Engineer: A single glutamate on the target, a DUF3293 domain-containing protein from Solimonas, meets a leucine, a lysine and a tyrosine of the starting minibinder.

The target: MTNGDTLETAYRLARYRIELPSGAFERRIGAVDPAHDDALRAAGCRRHWTLISACNPGSVALPAADNDARHAALQRELDARAWAYADSLADADDGSWPERGYCVFDADLHDIAALAQAFGQSALVHGQLGDAPQLIWTPGPKTDR

The starting binder: SDEEKLAIVRAMLDVVNEKLSEILRKKVALYERLHEVEQGKGSGLSEEEREREIEEIEREIEEYSAQAAPLYAIKRFLLAIERELEERIAQ

Structure prediction before any mutation:
């Protein structure tokens, strides 16, 4: 089972594919992408965006049907908050560890972090338009606001 | 004073956030239970009983969603007041 440094490194090096009406984009932690920023603005994103997934809580692989159910449940919670979003996919460079998720536009970071924690996720990808996206660690469930 | 008002707004936000957090925890548990019942795990229910259980779980989820909706509206309002007060105090 190895160590947490390997897992953090995998998150930081992952490919984050985002499906927008104008096309698909691949984002990387730490890299600016003016074309993707323009596509996000055209899709209605005003200030920032967050990648969130319900798949494989605690970074433990689940069967596809379980992850599909979790993905659908997360979508219901995004809709309940009236947030706009697009489909996303995260994986390794070799295509391993695929995780479906959503690119959520302009969600309050505290609120979307609480949602991620409720689904057993300890990290998000968050980007300001114009800037490189960053990995954000979400603390335990006793942090509410 | 603006400082006293800000403290009250933050206390109200704490209450609203606590309620929303509890609703979310209950909904996540219901999503997990719904998936288990849909797969037929651990039940022993007839098909008709399973369908009724699914309908009841969905109803509970919708009830919690209805409870959360006005709380999100209240939270948006309180956050706007908090920002205004923080700006006035910072001046």
């Amino acid at each position: 089972m190895t160590n947490g440094d390997t897992l953090e490194t995998a998150y930081r090096l992952a490919r984050y594919r985002i499906e927008l009406p104008s096309g698909a984009f691949e984002r990387r932690i730490g890299a600016v992408d003016p074309a993707h920023d323009d596509a996000l603005r055209a899709a209605g994103c005003r200030r920032h965006w967050t990648l969130i997934s319900a798949c494989n809580p605690g970074s433990v692989a689940l069967p596809a049907a379980d992850n599909d159910a979790r993905h659908a449940a997360l979508q219901r919670e995004l809709d309940a908050r009236a947030w706009a979003y697009a489909d996303s996919l995260a994986d390794a460079d070799d295509g391993s560890w695929p995780e479906r998720g959503y690119c959520v536009f302009d969600a309050d970071l505290h609120d979307i972090a609480a949602l991620a924690q409720a689904f057993g996720q300890s990290a998000l990808v968050h980007g300001q338009l114009g800037d490189a996206p960053q990995l954000i660690w979400t603390p335990g469930p006793k942090t509410d606001r | 004073s603006d400082e006293e008002k800000l403290a009250i707004v933050r206390a109200m936000l704490d209450v609203v956030n606590e309620k929303l957090s509890e609703i979310l925890r209950k909904k996540v548990a219901l999503y997990e239970r719904l998936h288990e019942v849909e797969q037929g795990k651990g039940s022993g229910l007839s098909e008709e009983e399973r369908e009724r259980e699914i309908e009841e779980i969905e109803r509970e989820i919708e009830e919690y969603s209805a409870q959360a909706a006005p709380l999100y509206a209240i939270k948006r309002f309180l956050l706007a007041i908090e920002r205004e007060l923080e700006e006035r105090i910072a001046q």

Analyst: That is the target's Glu77, on a largely helical surface facing two binder helices. All structures and outcomes here are predictions from modeled interfaces, not measurements.

Engineer: What do K27S and I61A do to the binder?

Analyst: The calculation strongly disfavors them. Ser27, on the first helix, loses lysine's salt bridge to target Glu77, while position 61, on the second, only grazes the target either way. The binder shifts and its Leu24 loses its contacts. The lost bridge is a plausible cause, but neither mutation is isolated.

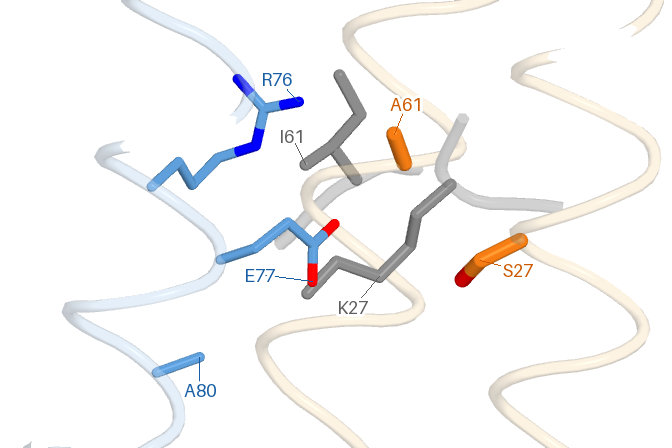
K27S and I61A near target Arg76, Glu77 and Ala80, with old side chains gray, new ones orange and target residues blue. Here and below, any dashes link polar atoms that lie close in one sampled model; the text counts only contacts that most of the models share.

Engineer: And H35N with R83E?

Analyst: This pair outperforms the start in silico and becomes the running best. Asn35 keeps histidine's hydrogen bond to target Asp66 and its contact with Ala69, and binder Gln39 and Lys41 now engage Asp66 too. Position 83 has no steady partner before or after. The credit can't be divided between the mutations.

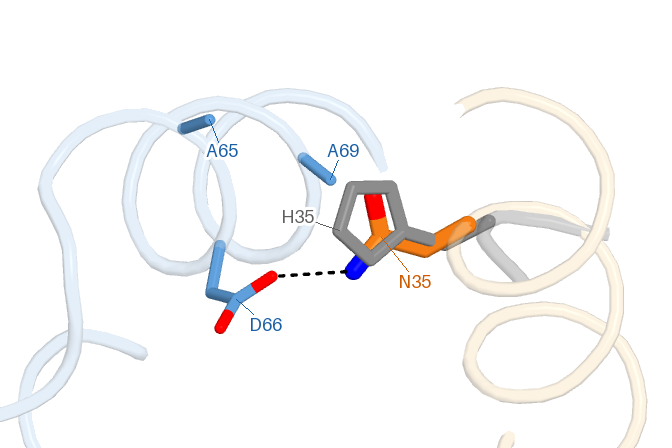
H35N beside target Ala65, Asp66 and Ala69.

Engineer: Building on that, what about L24R?

Analyst: It underperforms badly in silico. Leu24, on the first helix, nestles against target Glu77, Leu115 and Ala118. Arginine retains only Ala118 of those, adds Ala114, and brings positive charge near target Arg81, probably a poor exchange for a snug hydrophobic fit.

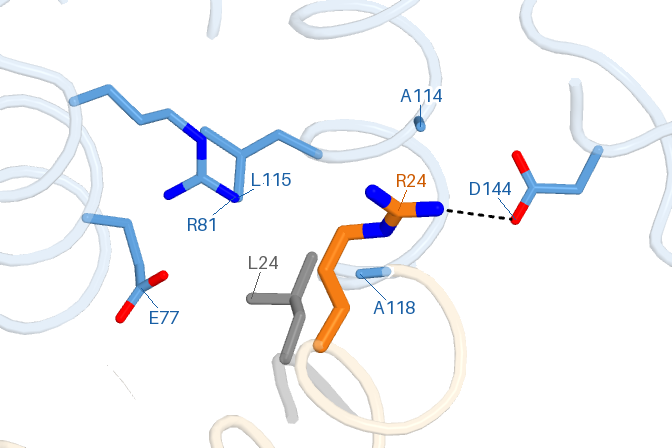
L24R among target Glu77, Arg81, Ala114, Leu115 and Ala118.

Engineer: How does I61W fare?

Analyst: The calculation disfavors it. Isoleucine only brushes target Arg76, whereas tryptophan lies against Arg76 and Ala80 and hydrogen-bonds to Glu77. However, binder Glu32 loses a salt bridge to target Arg70, and binder Tyr72 leaves Ala80. The large ring may gain its contacts at the expense of others.

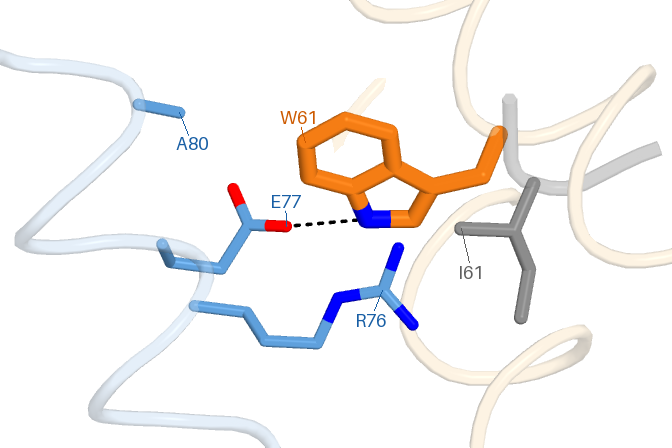
I61W beside target Arg76, Glu77 and Ala80.

Engineer: Suppose Y31L comes with Q39N.

Analyst: They are heavily disfavored by the calculation, which finds no reliable placement for the binder. Previously, binder Tyr31 rested on target Ala73, Arg76 and Glu77 and hydrogen-bonded to Glu77, while Gln39 bonded to Asp66. Leucine lacks the ring and hydroxyl, and asparagine has less reach, so either could contribute.

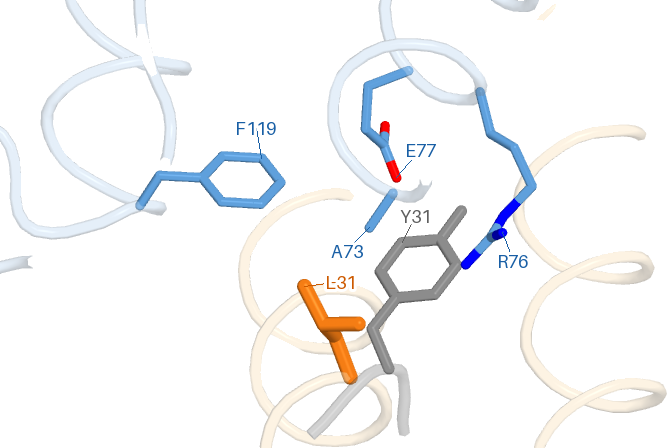
Y31L with target Ala73, Arg76, Glu77 and Phe119.

Engineer: What about Y31F alone?

Analyst: It also underperforms by a wide margin in silico. The ring touches the same three target residues, but the hydrogen bond to Glu77 is gone. Since only the hydroxyl is removed, that bond appears to matter greatly.

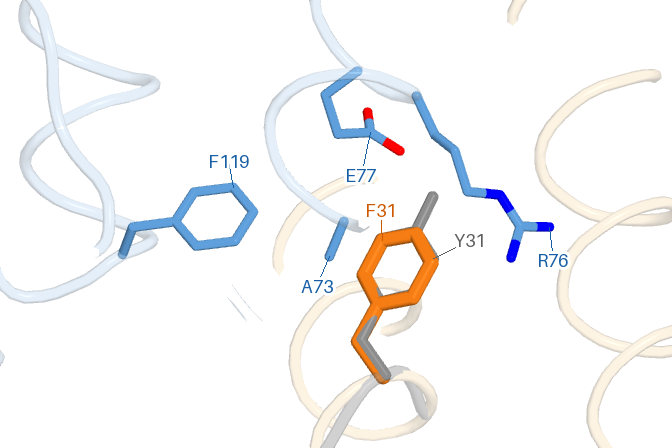
Y31F with target Ala73, Arg76, Glu77 and Phe119.

Engineer: What happens with N17R?

Analyst: The calculation favors it, making it the new running best. Asn17, on the first helix, has no lasting target contact. Arginine bridges to both Asp108 and Asp111 and leans on His110, its long, positive side chain suiting this acidic patch. The second helix engages further too: binder Lys75 settles against Asp111, Leu79 against Asp108, and the earlier Glu83 now pairs with target Arg47.

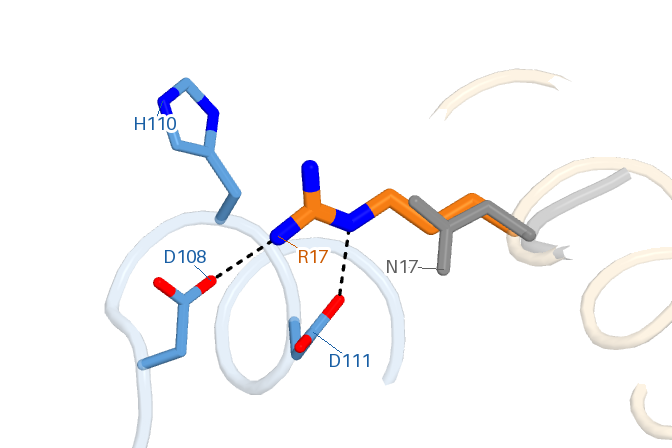
N17R with target Asp108, His110 and Asp111.

Engineer: With Arg17 in place, what does K75D do?

Analyst: It performs about the same in silico, so Lys75 stays. A salt bridge to target Asp111 gives way to two neighboring negative charges. The contacts don't explain that tolerance, though binder Arg17 may already satisfy Asp111.

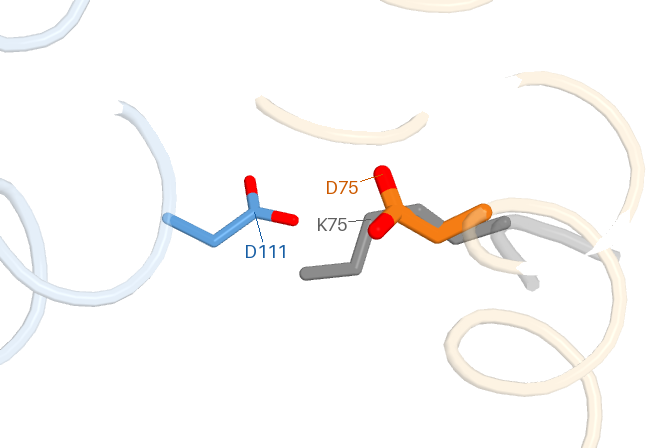
K75D beside target Asp111.

Engineer: And K75H?

Analyst: The calculation neither favors nor disfavors it, and the running best stands. Histidine still touches target Asp111, with a hydrogen bond replacing the salt bridge. Both variants suggest that positive charge is optional here.

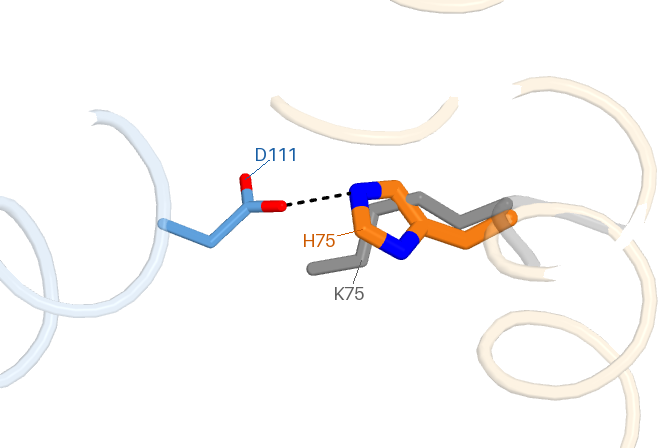
K75H beside target Asp111.

Engineer: What does the K27Y trial give?

Analyst: A steep drop in silico. Tyrosine cannot reproduce lysine's salt bridge to target Glu77, and no dependable bound arrangement emerges. Lost charge or added bulk could be responsible.

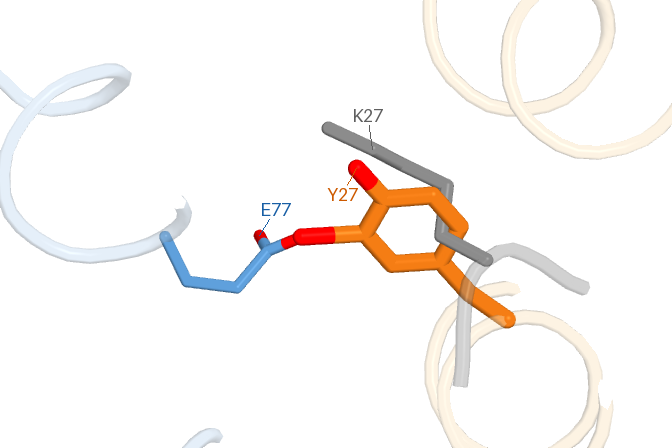
K27Y beside target Glu77.

Engineer: How about K27R?

Analyst: It ties with the running best in silico and isn't kept. Arginine preserves the bridge to target Glu77, although it approaches the like-charged Arg81. Alongside serine and tyrosine, this suggests that position 27 needs a positive charge.

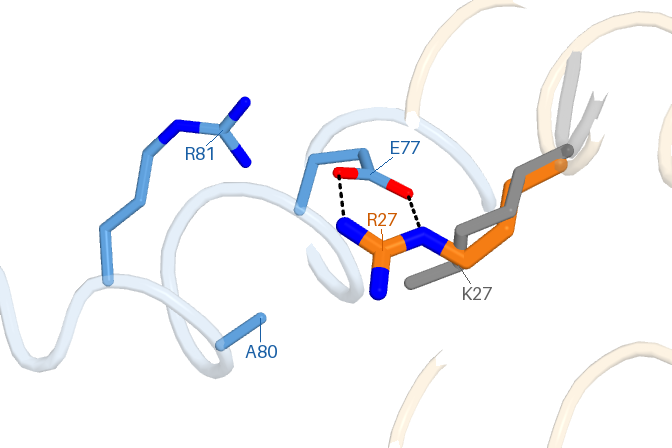
K27R with target Glu77, Ala80 and Arg81.

Engineer: What comes of R17V plus E83D?

Analyst: Together they are sharply disfavored by the calculation. Valine gives up target Asp108, His110 and Asp111, and the shorter Asp83 no longer reaches Arg47. Binder Glu82 finds target Arg145, apparently too little compensation. The separate cost of each mutation is unknown.

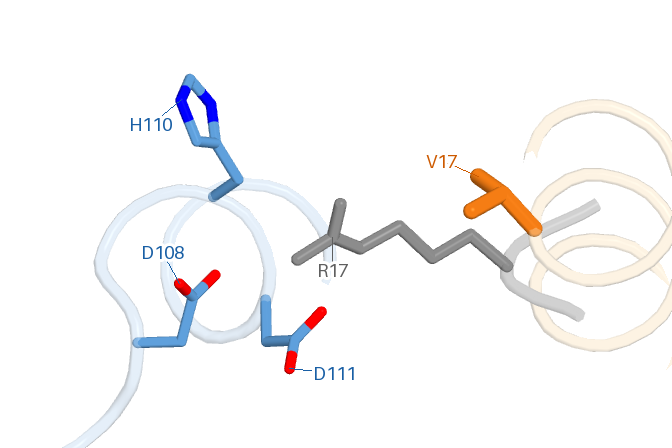
R17V with target Asp108, His110 and Asp111.

Engineer: Does Y72N change anything?

Analyst: The calculation shows little difference, and Tyr72 is retained. On the second helix, tyrosine covers target Ala80 and Arg81 and hydrogen-bonds to Arg81. Asparagine merely skims both, so those contacts seem dispensable.

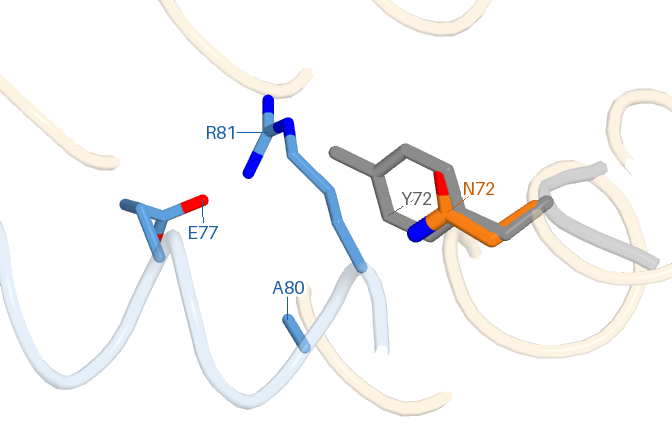
Y72N near target Glu77, Ala80 and Arg81.

Engineer: And Y72M combined with L79N?

Analyst: That combination underperforms in silico. Met72 hardly reaches target Ala80 and Arg81, and Asn79 trades leucine's close contact with Asp108 for glancing ones. Binder Lys27 also sits less closely against Glu77. The tolerance of Y72N casts suspicion on L79N, but methionine could have its own cost.

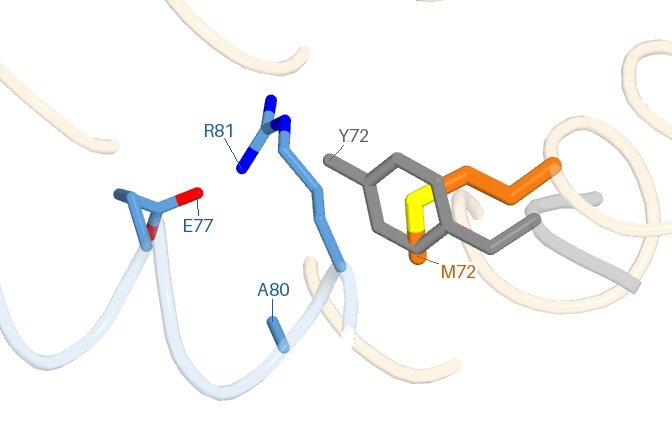
Y72M near target Glu77, Ala80 and Arg81.

Engineer: Where do L24K and K41Y lead?

Analyst: The calculation disfavors them severely and yields no trustworthy pose. Lys24 puts charge where leucine met target Leu115 and Ala118, while Tyr41, in the binder's loop, cannot form lysine's salt bridge to Asp66. The first echoes L24R, though both may contribute.

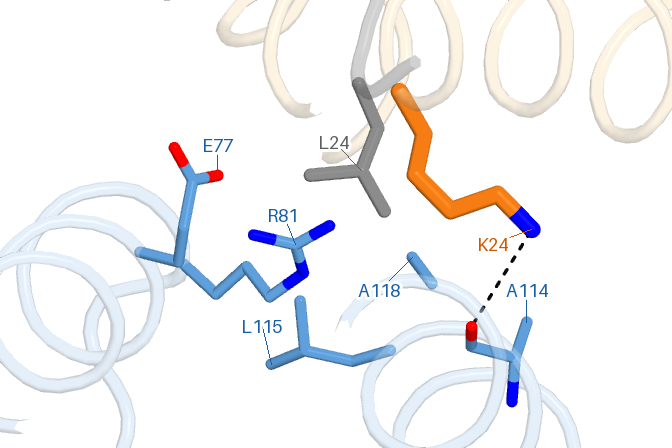
L24K among target Glu77, Arg81, Ala114, Leu115 and Ala118.

Engineer: What about E32D?

Analyst: It comes out level in silico, leaving the running best unchanged. The shorter acid still reaches from the first helix to target Arg70, so either length seems to serve.

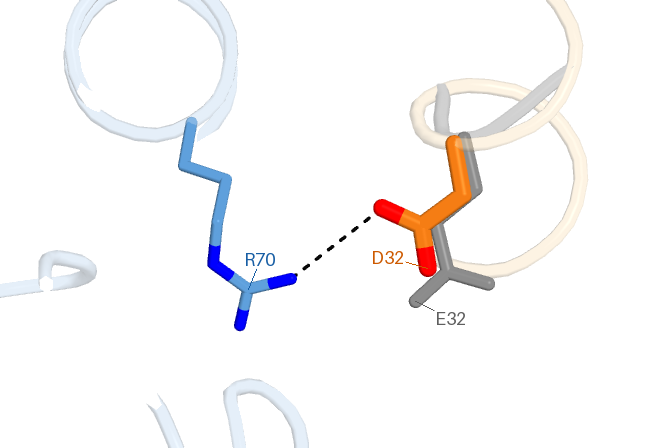
E32D beside target Arg70.

Engineer: How does L24F compare?

Analyst: It greatly underperforms in silico. Phenylalanine keeps leucine's three target partners and adds Phe119, but binder Val28 loses Phe119 and Lys27 loses its close fit against Glu77. The ring probably crowds its neighbors. With arginine and lysine, this suggests that size matters here as well as hydrophobicity.

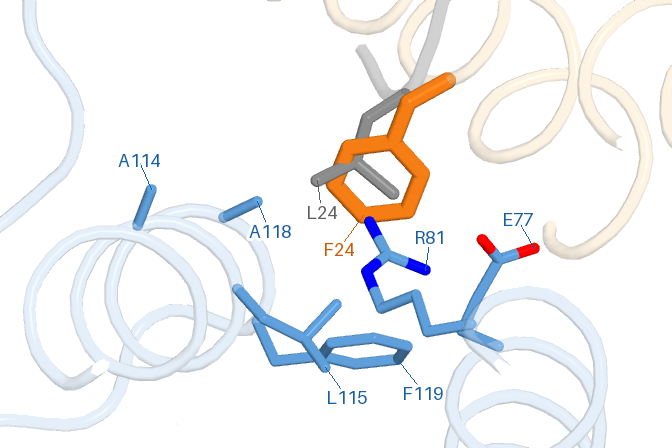
L24F among target Glu77, Leu115, Ala118 and Phe119.

Engineer: And R17E?

Analyst: It is disfavored by the calculation. Glutamate loses both aspartate bridges and sits near the negative target Asp111, while binder Lys75 and Leu79 loosen their contacts. A new bridge to target Arg145 may offset part of the loss.

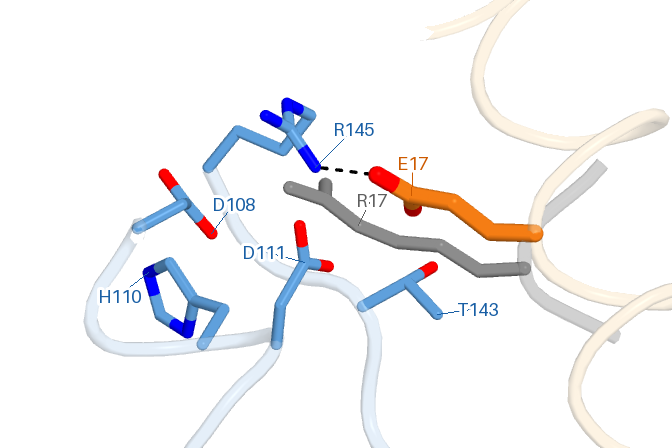
R17E with target Asp108, His110, Asp111 and Arg145.

Engineer: Which design is best overall?

Analyst: The one carrying H35N, R83E and N17R, which far outperforms the start in silico and has a confidently predicted interface.

Its sequence: SDEEKLAIVRAMLDVVREKLSEILRKKVALYERLNEVEQGKGSGLSEEEREREIEEIEREIEEYSAQAAPLYAIKRFLLAIEEELEERIAQ

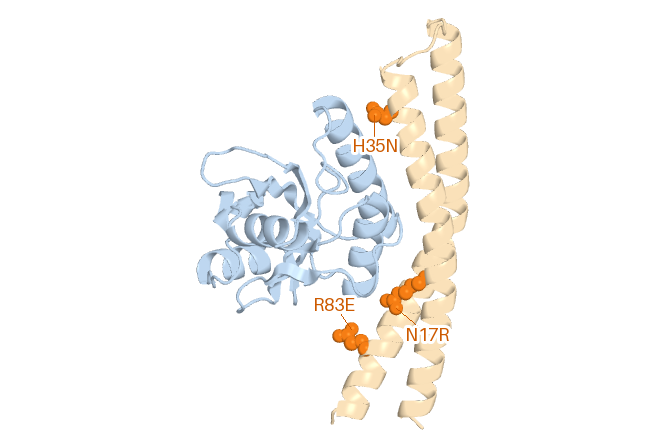
The final complex, with the target pale blue, the binder pale orange and side chains that differ from the start as orange spheres.

Engineer: So what does this target want from a binder?

Analyst: The predictions favor a first helix offering Tyr31, hydroxyl included, and lysine or arginine at 27 to the target's Glu77. Beside them, they favor leucine at 24 against target Leu115 and Ala118, with binder Val28 on Phe119, and arginine at 17 for the target's Asp108 and Asp111.

Binder Asn35, Gln39 and Lys41 around target Asp66, Leu79 on Asp108 and Glu83 opposite Arg47 belong to the favored arrangement, though their individual worth is unresolved. Binder position 32 accepts either acid, and 72 and 75 tolerate some substitution.

The predictions argue against charge or an aromatic ring at binder position 24, losing the positive charge at 17 or 27, removing the hydroxyl at 31, and tryptophan at 61, where extra contacts displace existing ones.